Side-chain replacements in a minibinder for a DUF1844 protein

The site on this bacterial DUF1844 domain-containing protein poses a problem of mixed chemistry. Its helices and loops set hydrocarbon side chains beside polar and charged ones, and a binder that covers them displaces water from both kinds. Burying hydrocarbon is generally favorable, while burying a polar group is costly unless it finds a partner.

Target sequence: MNDQEKNCECPEGRVKNRDGKCVMPAVSFISLILSLNTTALFHLGALPHPETGQKSMDLELVRNSIDTLVMLEEKTKGNLEKDEQELMDRVLYELKMRFIKAKDGRSQE

Starting binder, 82 residues: SRRAQEAGVALIVVALAIDVRQFELALPLNAAAIWRRSLEKFEAELSPETRRRLEAIFEKHRDSNDPTAEVREALRFLRTLD

Computed backbone of the complex, before any changes:
């Protein structure tokens, strides 16, 4: 009826599909990697909090996300599809680079 | 290098574009708008050609709840930036 209906509001953890129905997101290793990447970027201060718009930095939680990805890479060694391995490699490289820069930039302030 | 920095920023744009799309479907408009502004800042670091290529990929997959094919296509493009 109005614009507010378009802004709802699937229950807990669901997303709207092409038909406008609330469905669970597809489960994949790709989606897991992307979720961990987003969490790390938030704690790097690269993304603002989605509710407050404020940026923050928590380098211990960044390290935790990176360590989680490293652990997953080891546990899945030899068992990832080519695109899964490539995404993992690229995400880890970028997060580690930004982690180092964040530590150095914080020291120089 | 400049190419390595371009590929790294492009990776962030891919990941964030998927996140913003999911937020627009699941969260209040102002929350999605906040991260859309962050996405726009990262996109501004990319060449116009890279932006056009990624936007075409995102539009092709905008209605999917599974990012696997979208990410696969994006990775194929990112290899050309190496």
């Amino acid at each position: 009826m109005n614009d507010q209906e378009k802004n709802c509001e699937c229950p807990e953890g669901r997303v709207k599909n092409r038909d406008g129905k609330c469905v669970m997101p597809a489960v994949s290793f790709i989606s897991l990697i992307l979720s961990l990447n987003t969490t790390a970027l938030f704690h790097l201060g690269a993304l603002p909090h989605p509710e407050t718009g404020q940026k923050s930095m928590d380098l211990e939680l960044v390290r935790n996300s990176i360590d989680t990805l490293v652990m997953l890479e080891e546990k899945t060694k030899g068992n990832l599809e080519k695109d899964e391995q490539e995404l993992m490699d690229r995400v880890l490289y970028e997060l580690k680079m930004r982690f180092i820069k964040a530590k150095d930039g914080r020291s120089q302030e | 290098s400049r190419r390595a920095q371009e590929a790294g920023v492009a990776l962030i744009v891919v990941a964030l574009a998927i996140d913003v799309r999911q937020f627009e479907l699941a969260l209040p408009l102002n929350a999605a708008a906040i991260w859309r502004r962050s996405l726009e800042k990262f996109e501004a670091e990319l060449s116009p050609e890279t932006r056009r290529r990624l936007e075409a990929i995102f539009e092709k997959h905008r209605d999917s709840n599974d990012p696997t094919a979208e990410v696969r296509e994006a990775l194929r493009f990112l290899r050309t930036l190496d």

All structures and binding effects here are computed predictions, not laboratory measurements. Each variant is made from the best design so far and compared with it. Target residues are always identified as such, and all others belong to the binder.

Problem. What does D19S+D63I, in helix 1 and a loop, do to predicted binding?

Solution. Predicted binding is essentially unchanged. S19 keeps the aspartate's hydrogen bond to target T38, though not its packing. I63 gives up a salt bridge to target R18 and only grazes target K16 and N17, which suggests that the bridge is dispensable. The starting design stays.

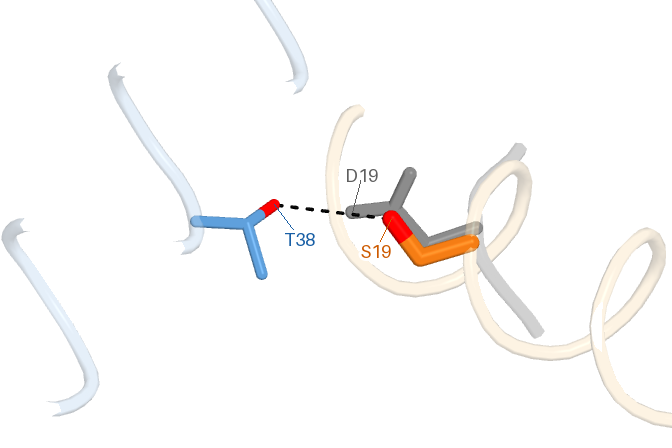
D19S beside target T38, with the old side chain gray, the new one orange and target residues blue. Each close-up shows one of several predicted models, with close polar atoms joined by dashes; the discussion ignores those that don't recur across predictions.

Problem. How does A15N+L29I, in helices 1 and 2, fare?

Solution. Predicted affinity is far higher. A15 hardly reaches target L34 and N37, whereas N15 rests against target L34 and hydrogen-bonds to target N37 and T38. Residue 29 makes no lasting target contact in either form. An amide that fills space and finds polar partners is the likelier explanation, although the pair does not isolate it. Both replacements carry forward.

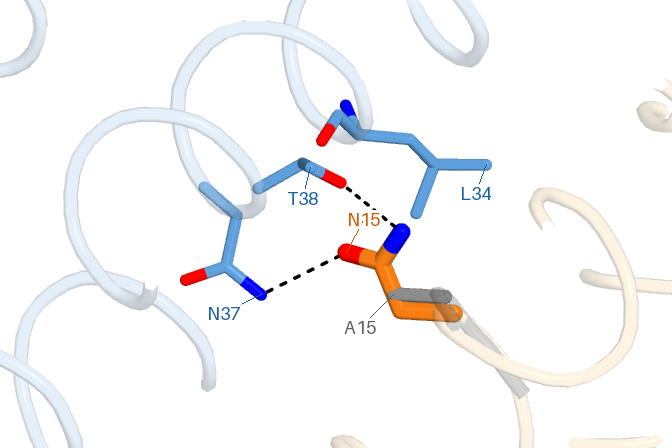
A15N with target L34, N37 and T38.

Problem. What follows from D19L+W35A, in helices 1 and 2?

Solution. The variant underperforms by a wide margin in silico and is dropped. It has no reliable bound position, so only the old contacts offer clues. W35 lies against target T38, L47, P48 and P50 and hydrogen-bonds to the backbone of target P48. Alanine can do little of this, and leucine cannot reproduce the hydrogen bond from D19 to target T38. Losing the broad indole ring is plausibly the larger cost.

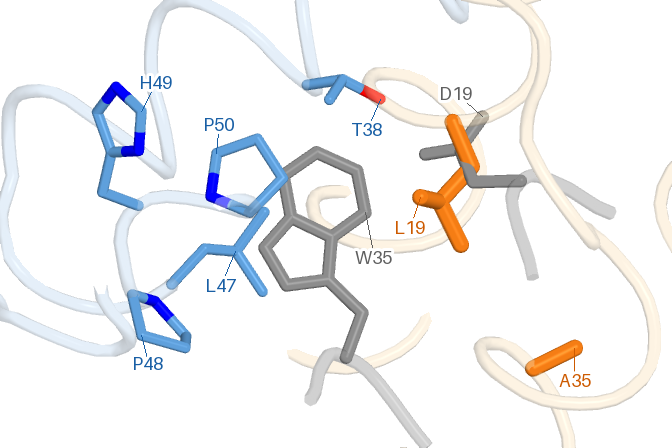
D19L+W35A laid onto the earlier pose, with target T38, L47, P48 and P50.

Problem. What is the effect of L11E, in helix 1?

Solution. It is predicted to be very harmful and is not kept. L11 nestles against target L87, R90 and V91, while the variant cannot be placed with confidence. Although an arginine is nearby, this spot probably calls for hydrocarbon, and a carboxylate would be costly to strip of water.

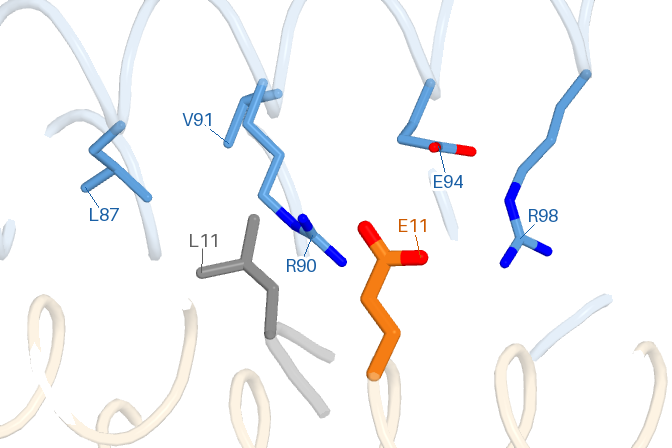
L11E with target L87, R90, V91 and E94.

Problem. Does the loop replacement P28R alter the prediction?

Solution. Predicted affinity stays about level. Neither proline nor arginine holds a target contact here, so the new charge appears to go unused. Elsewhere L75 loses its packing against target L87. The best design so far retains proline.

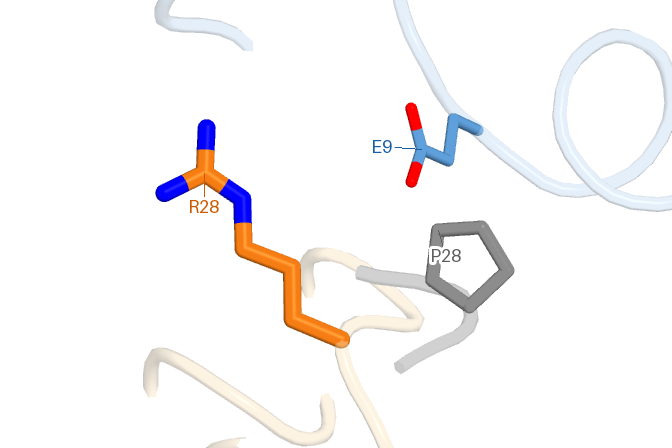
P28R with target E9.

Problem. How does L25E+N30G, in helices 1 and 2, compare?

Solution. It outperforms the best design so far in silico, and both replacements are kept. L25 brushes target K16 and N17, and E25 brushes only the lysine. G30 just reaches target P50, where N30 has no stable contact. These faint contacts do not explain the gain.

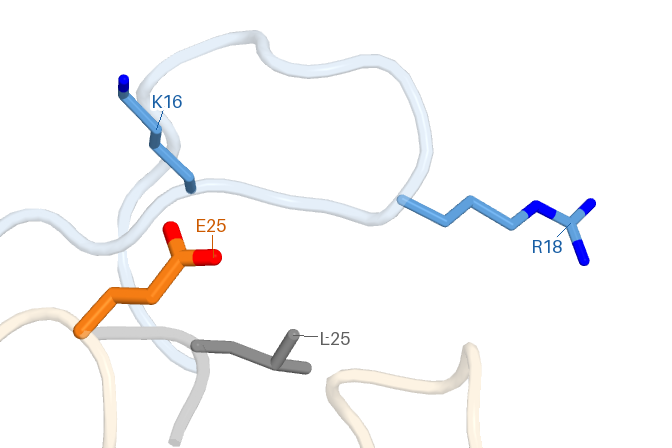
L25E with target K16 and R18.

Problem. What happens with L16A+L75I, in helices 1 and 4?

Solution. Predicted binding is greatly reduced, so both leucines stay. A16 loses the leucine's contact with target L47. I75 still meets target E86 and L87 but no longer target D83, and A31 parts from target P50. Shortening one side chain and moving the branch of another probably loosens the fit, in unknown shares.

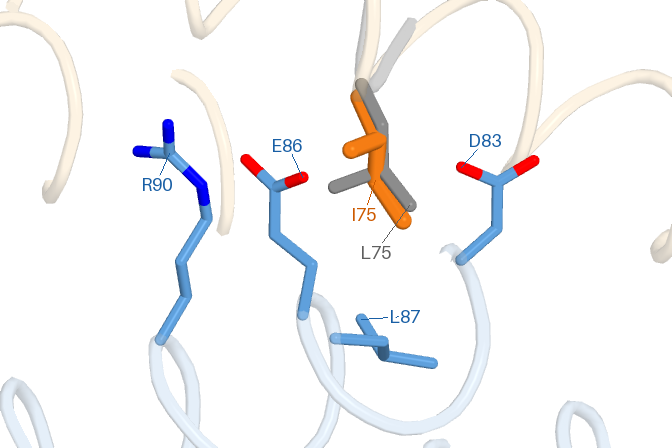
L75I with target D83, E86, L87 and R90.

Problem. Where does G8R+R72K, in helices 1 and 4, rank?

Solution. The pair is predicted to be harmless, with no advantage, and is not adopted. Where glycine scarcely reaches target E94, R8 forms a salt bridge with it and leans on target Y93, but also approaches the positive target K101. K72 moves its salt bridge from target D83 to target E81 and adds packing on target I30. Meanwhile L11 loses target V91 and L78 loses target R90, so gains and losses may cancel.

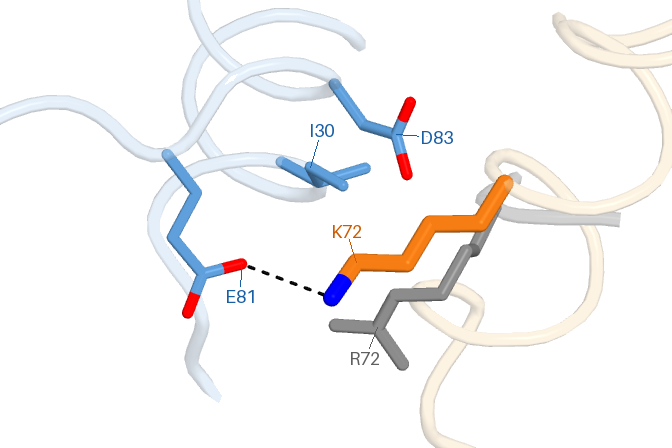
R72K with target I30, E81 and D83.

Problem. What is predicted for L11K+A31S, in helices 1 and 2?

Solution. Predicted affinity is much lower, and the variant is discarded. No dependable complex emerges to compare with the packing of L11 on target R90 and V91, or of A31 on target P50. Taken with L11E, this suggests that position 11 suits neither charge, though serine may contribute.

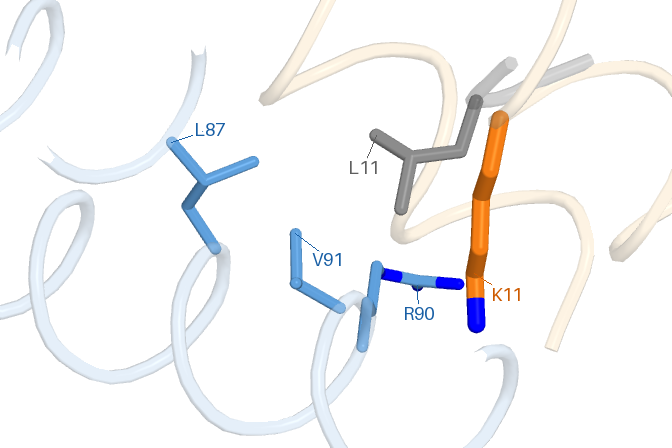
L11K laid onto the earlier pose, with target L87, R90 and V91.

Problem. How does the design respond to N15V+L75K, in helices 1 and 4?

Solution. Predicted binding is sharply reduced, the binder's placement is uncertain, and neither replacement is kept. Valine cannot make the hydrogen bonds of N15 to target N37 and T38. Lysine brings a charge where L75 fits against target D83, E86 and L87. Either change could be responsible.

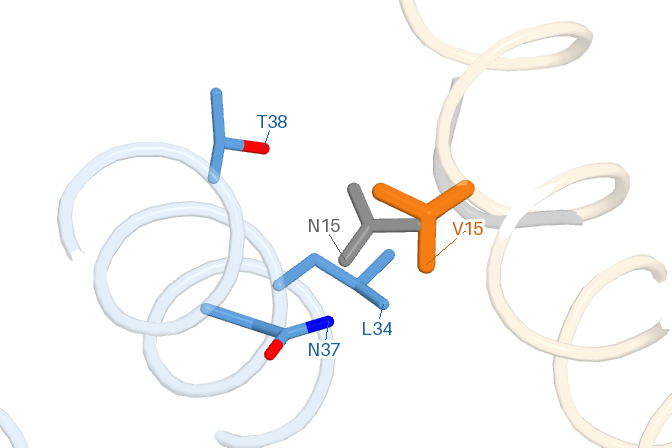
N15V laid onto the earlier pose, with target L34, N37 and T38.

Problem. What does G8N+N15F, both in helix 1, do?

Solution. It underperforms heavily in silico and is set aside. F15 spreads over target I33, L34, N37, L87 and V91 but forfeits the asparagine's hydrogen bonds, while N8 packs on target E94. L11 loses target V91 and L78 loses target R90. The ring may crowd its neighbors, and touching more of the target need not mean fitting it better.

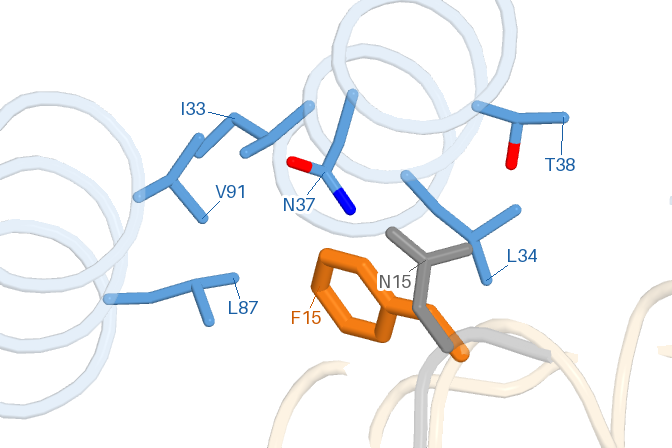
N15F with target I33, L34, N37, T38, L87 and V91.

Problem. What comes of the loop replacement L27G?

Solution. It is predicted to be helpful and carries forward. Residue 27 has no persistent target contact before or after, yet F23 now meets target P50 and P28 meets target E51. Glycine's backbone freedom may let the loop settle differently. The gain comes even though N15 and D19 lose their hydrogen bonds to target T38, D66 leaves target A26, and K41 nears the like-charged target K55.

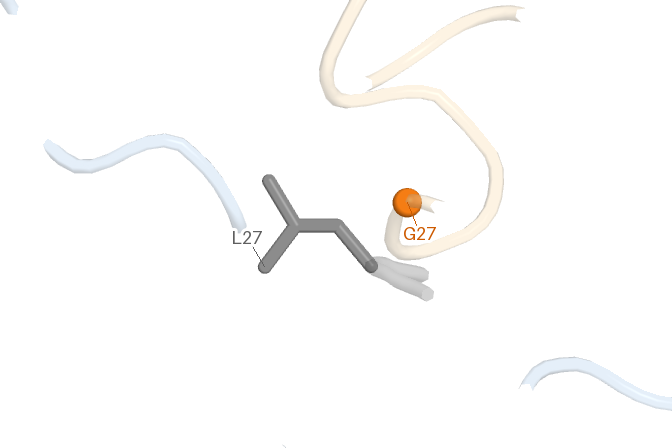
L27G, with no target residue close enough to draw.

Problem. What does L75K, in helix 4, do alone?

Solution. Predicted affinity is far lower, with no trustworthy bound arrangement, and leucine stays. The acidic target D83 and E86 might seem to invite lysine, but L75 packs against them and target L87. The likely requirement is a snug nonpolar shape, since even charged residues offer carbon surfaces. This replacement could also account for the N15V+L75K result.

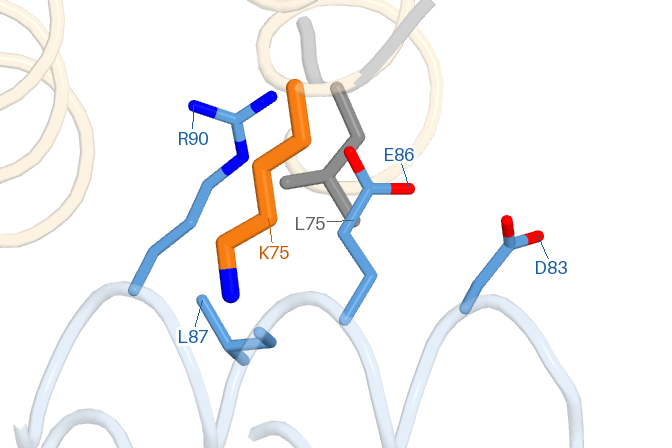
L75K laid onto the earlier pose, with target D83, E86, L87 and R90.

Problem. How does I12Y+L78D, in helices 1 and 4, perform?

Solution. The pair is predicted to be severely harmful and is rejected. I12 sits against target L41 and R98, and L78 against target R90, but the variant's position is unresolved. Tyrosine may be too bulky, or aspartate may be a poor substitute for hydrocarbon along the arginine's side chain.

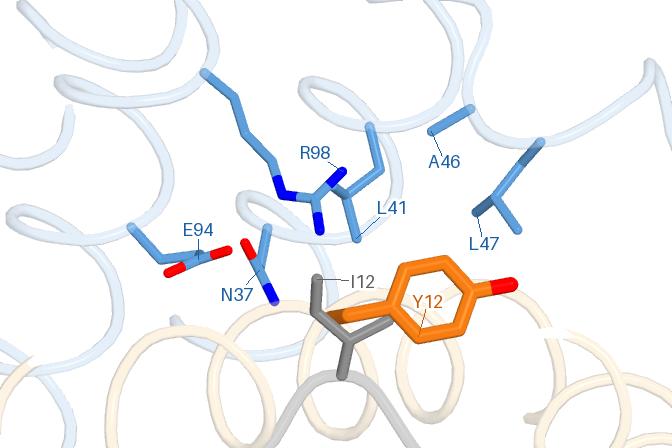
I12Y laid onto the earlier pose, with target L41, E94 and R98.

Problem. What is the outcome of L75M+R79M, both in helix 4?

Solution. Predicted binding is much reduced, and the variant, which finds no convincing placement, is dropped. Methionine cannot replace the salt bridges from R79 to target D83 and E86. At position 75 it remains nonpolar but lacks the branched shape that fits those residues and target L87. Lost charge, altered shape or both may matter.

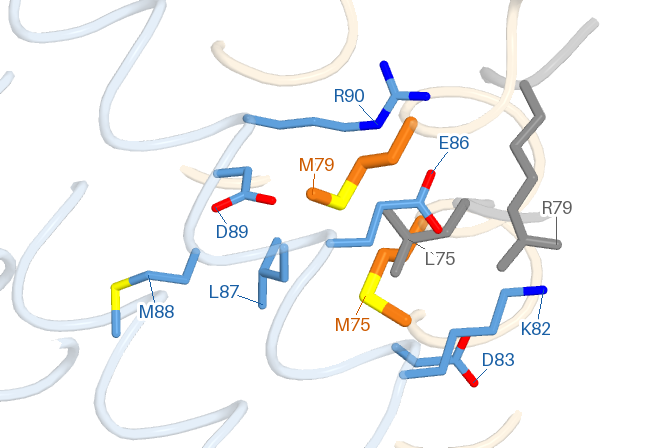
L75M+R79M laid onto the earlier pose, with target D83, E86, L87 and R90.

Problem. How does D19K+L78F, in helices 1 and 4, compare?

Solution. Predicted binding is about the same, so the best design so far stands. D19 by now only skims target T38, while K19 packs there and hydrogen-bonds to target S35. F78 lies against target R90 as leucine does. Position 19 seems to tolerate charge reversal, and position 78 a larger nonpolar group.

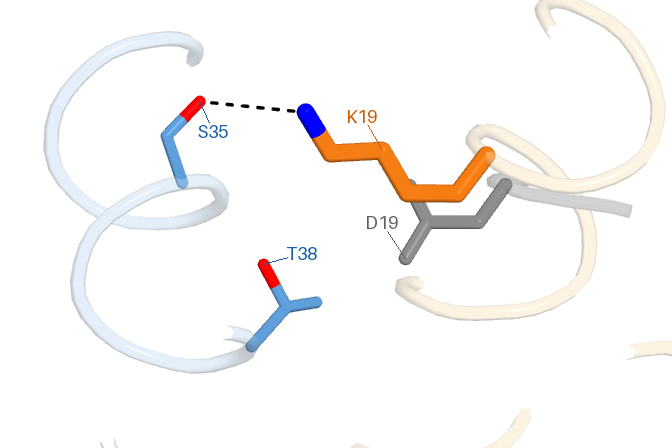
D19K with target S35 and T38.

Problem. What results from F42Q+T68L, in helices 2 and 4?

Solution. The variant underperforms greatly in silico and is not kept. F42 only lightly touches target A46, L47 and R98, as T68 does target S28 and I30, yet the variant has no well-defined binding position. Such slight contacts do not explain the loss. One possibility is that F42 supports the binder's own fold.

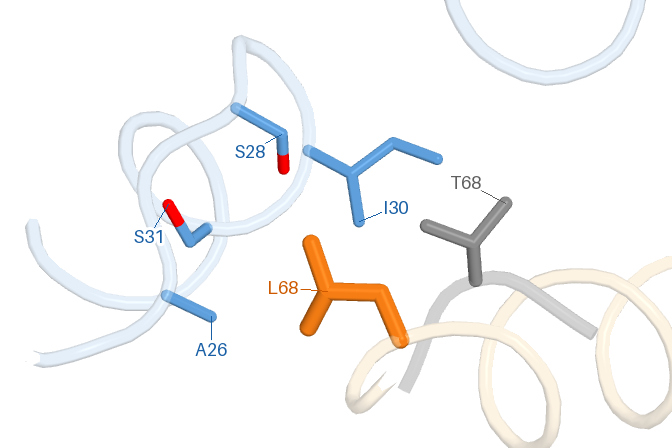
T68L with target A26, S28, I30 and S31.

Problem. What does E25L+P28R, in helix 1 and the following loop, do?

Solution. Predicted binding is improved, and both replacements are adopted. E25 has no lasting contact, but L25 packs on target V15 and makes a backbone-to-backbone hydrogen bond with target K16, as A26 now does with target C10. R28 rests on target E9 and replaces proline's packing on target E51 with a salt bridge. Earlier, P28R alone makes no difference and L25E is part of a favorable pair, so the glycines now at 27 and 30 may change what these positions can reach.

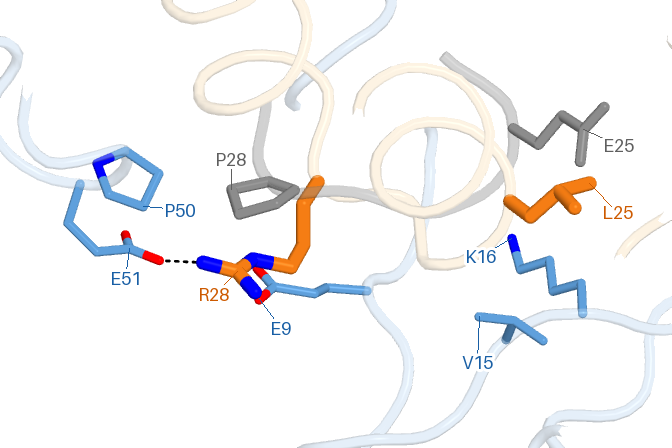
E25L+P28R with target E9, V15, K16, P50 and E51.

Problem. How does L11F+R72L, in helices 1 and 4, fare?

Solution. Predicted affinity is lower, and neither replacement is retained. F11 keeps the leucine's contacts with target L87, R90 and V91 and adds target L34. L72 still touches target D83 but loses the salt bridges to target E81 and D83. V71 also parts from target L87, and L75 from target D83. The missing charge or displacement by the ring could explain the decline.

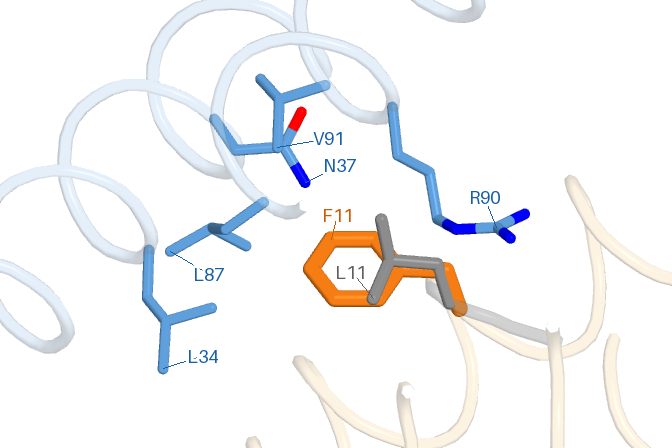
L11F with target L34, L87, R90 and V91.

The best design overall carries A15N+L27G+P28R+L29I+N30G, with position 25 back at leucine. Its modelled interface is confident, and its predicted affinity is far higher than that of the start.

Final sequence: SRRAQEAGVALIVVNLAIDVRQFELAGRIGAAAIWRRSLEKFEAELSPETRRRLEAIFEKHRDSNDPTAEVREALRFLRTLD

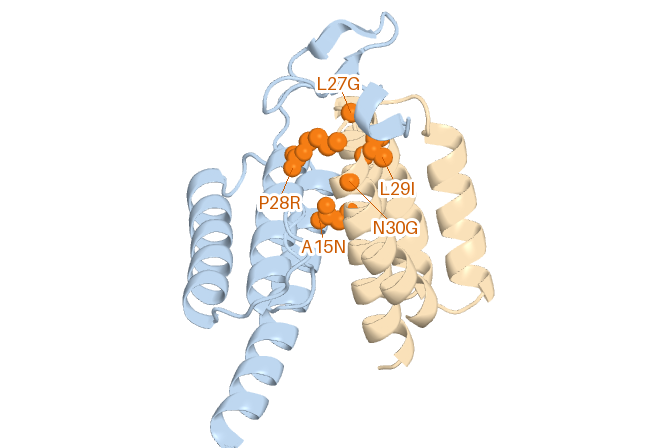
The whole final complex, with the target pale blue, the binder pale orange and side chains that differ from the start as orange spheres.

For this target, the predictions favor fitted nonpolar side chains with well-placed polar partners. In helix 1, that means L11 against target L87, R90 and V91, I12 against target L41, and L16 against target L47, with the small amide of N15 hydrogen-bonding to target N37. In helix 2, the ring of W35 covers target L47, P48 and P50. Helix 4 supplies leucine at 75, a nonpolar group at 78, and positive charges at 72 and 79 for target E81, D83 and E86. Glycine at 27 is favored, and with it L25 and R28 can reach target V15 and E51.

The clearest things to avoid are glutamate at 11 and lysine at 75, each predicted to be very harmful alone despite opposite charges nearby. Paired variants also caution, less decisively, against shrinking 16 or 35, placing rings at 12 or 15, making 78 acidic, neutralizing 72 or 79, and altering F42 and T68 together.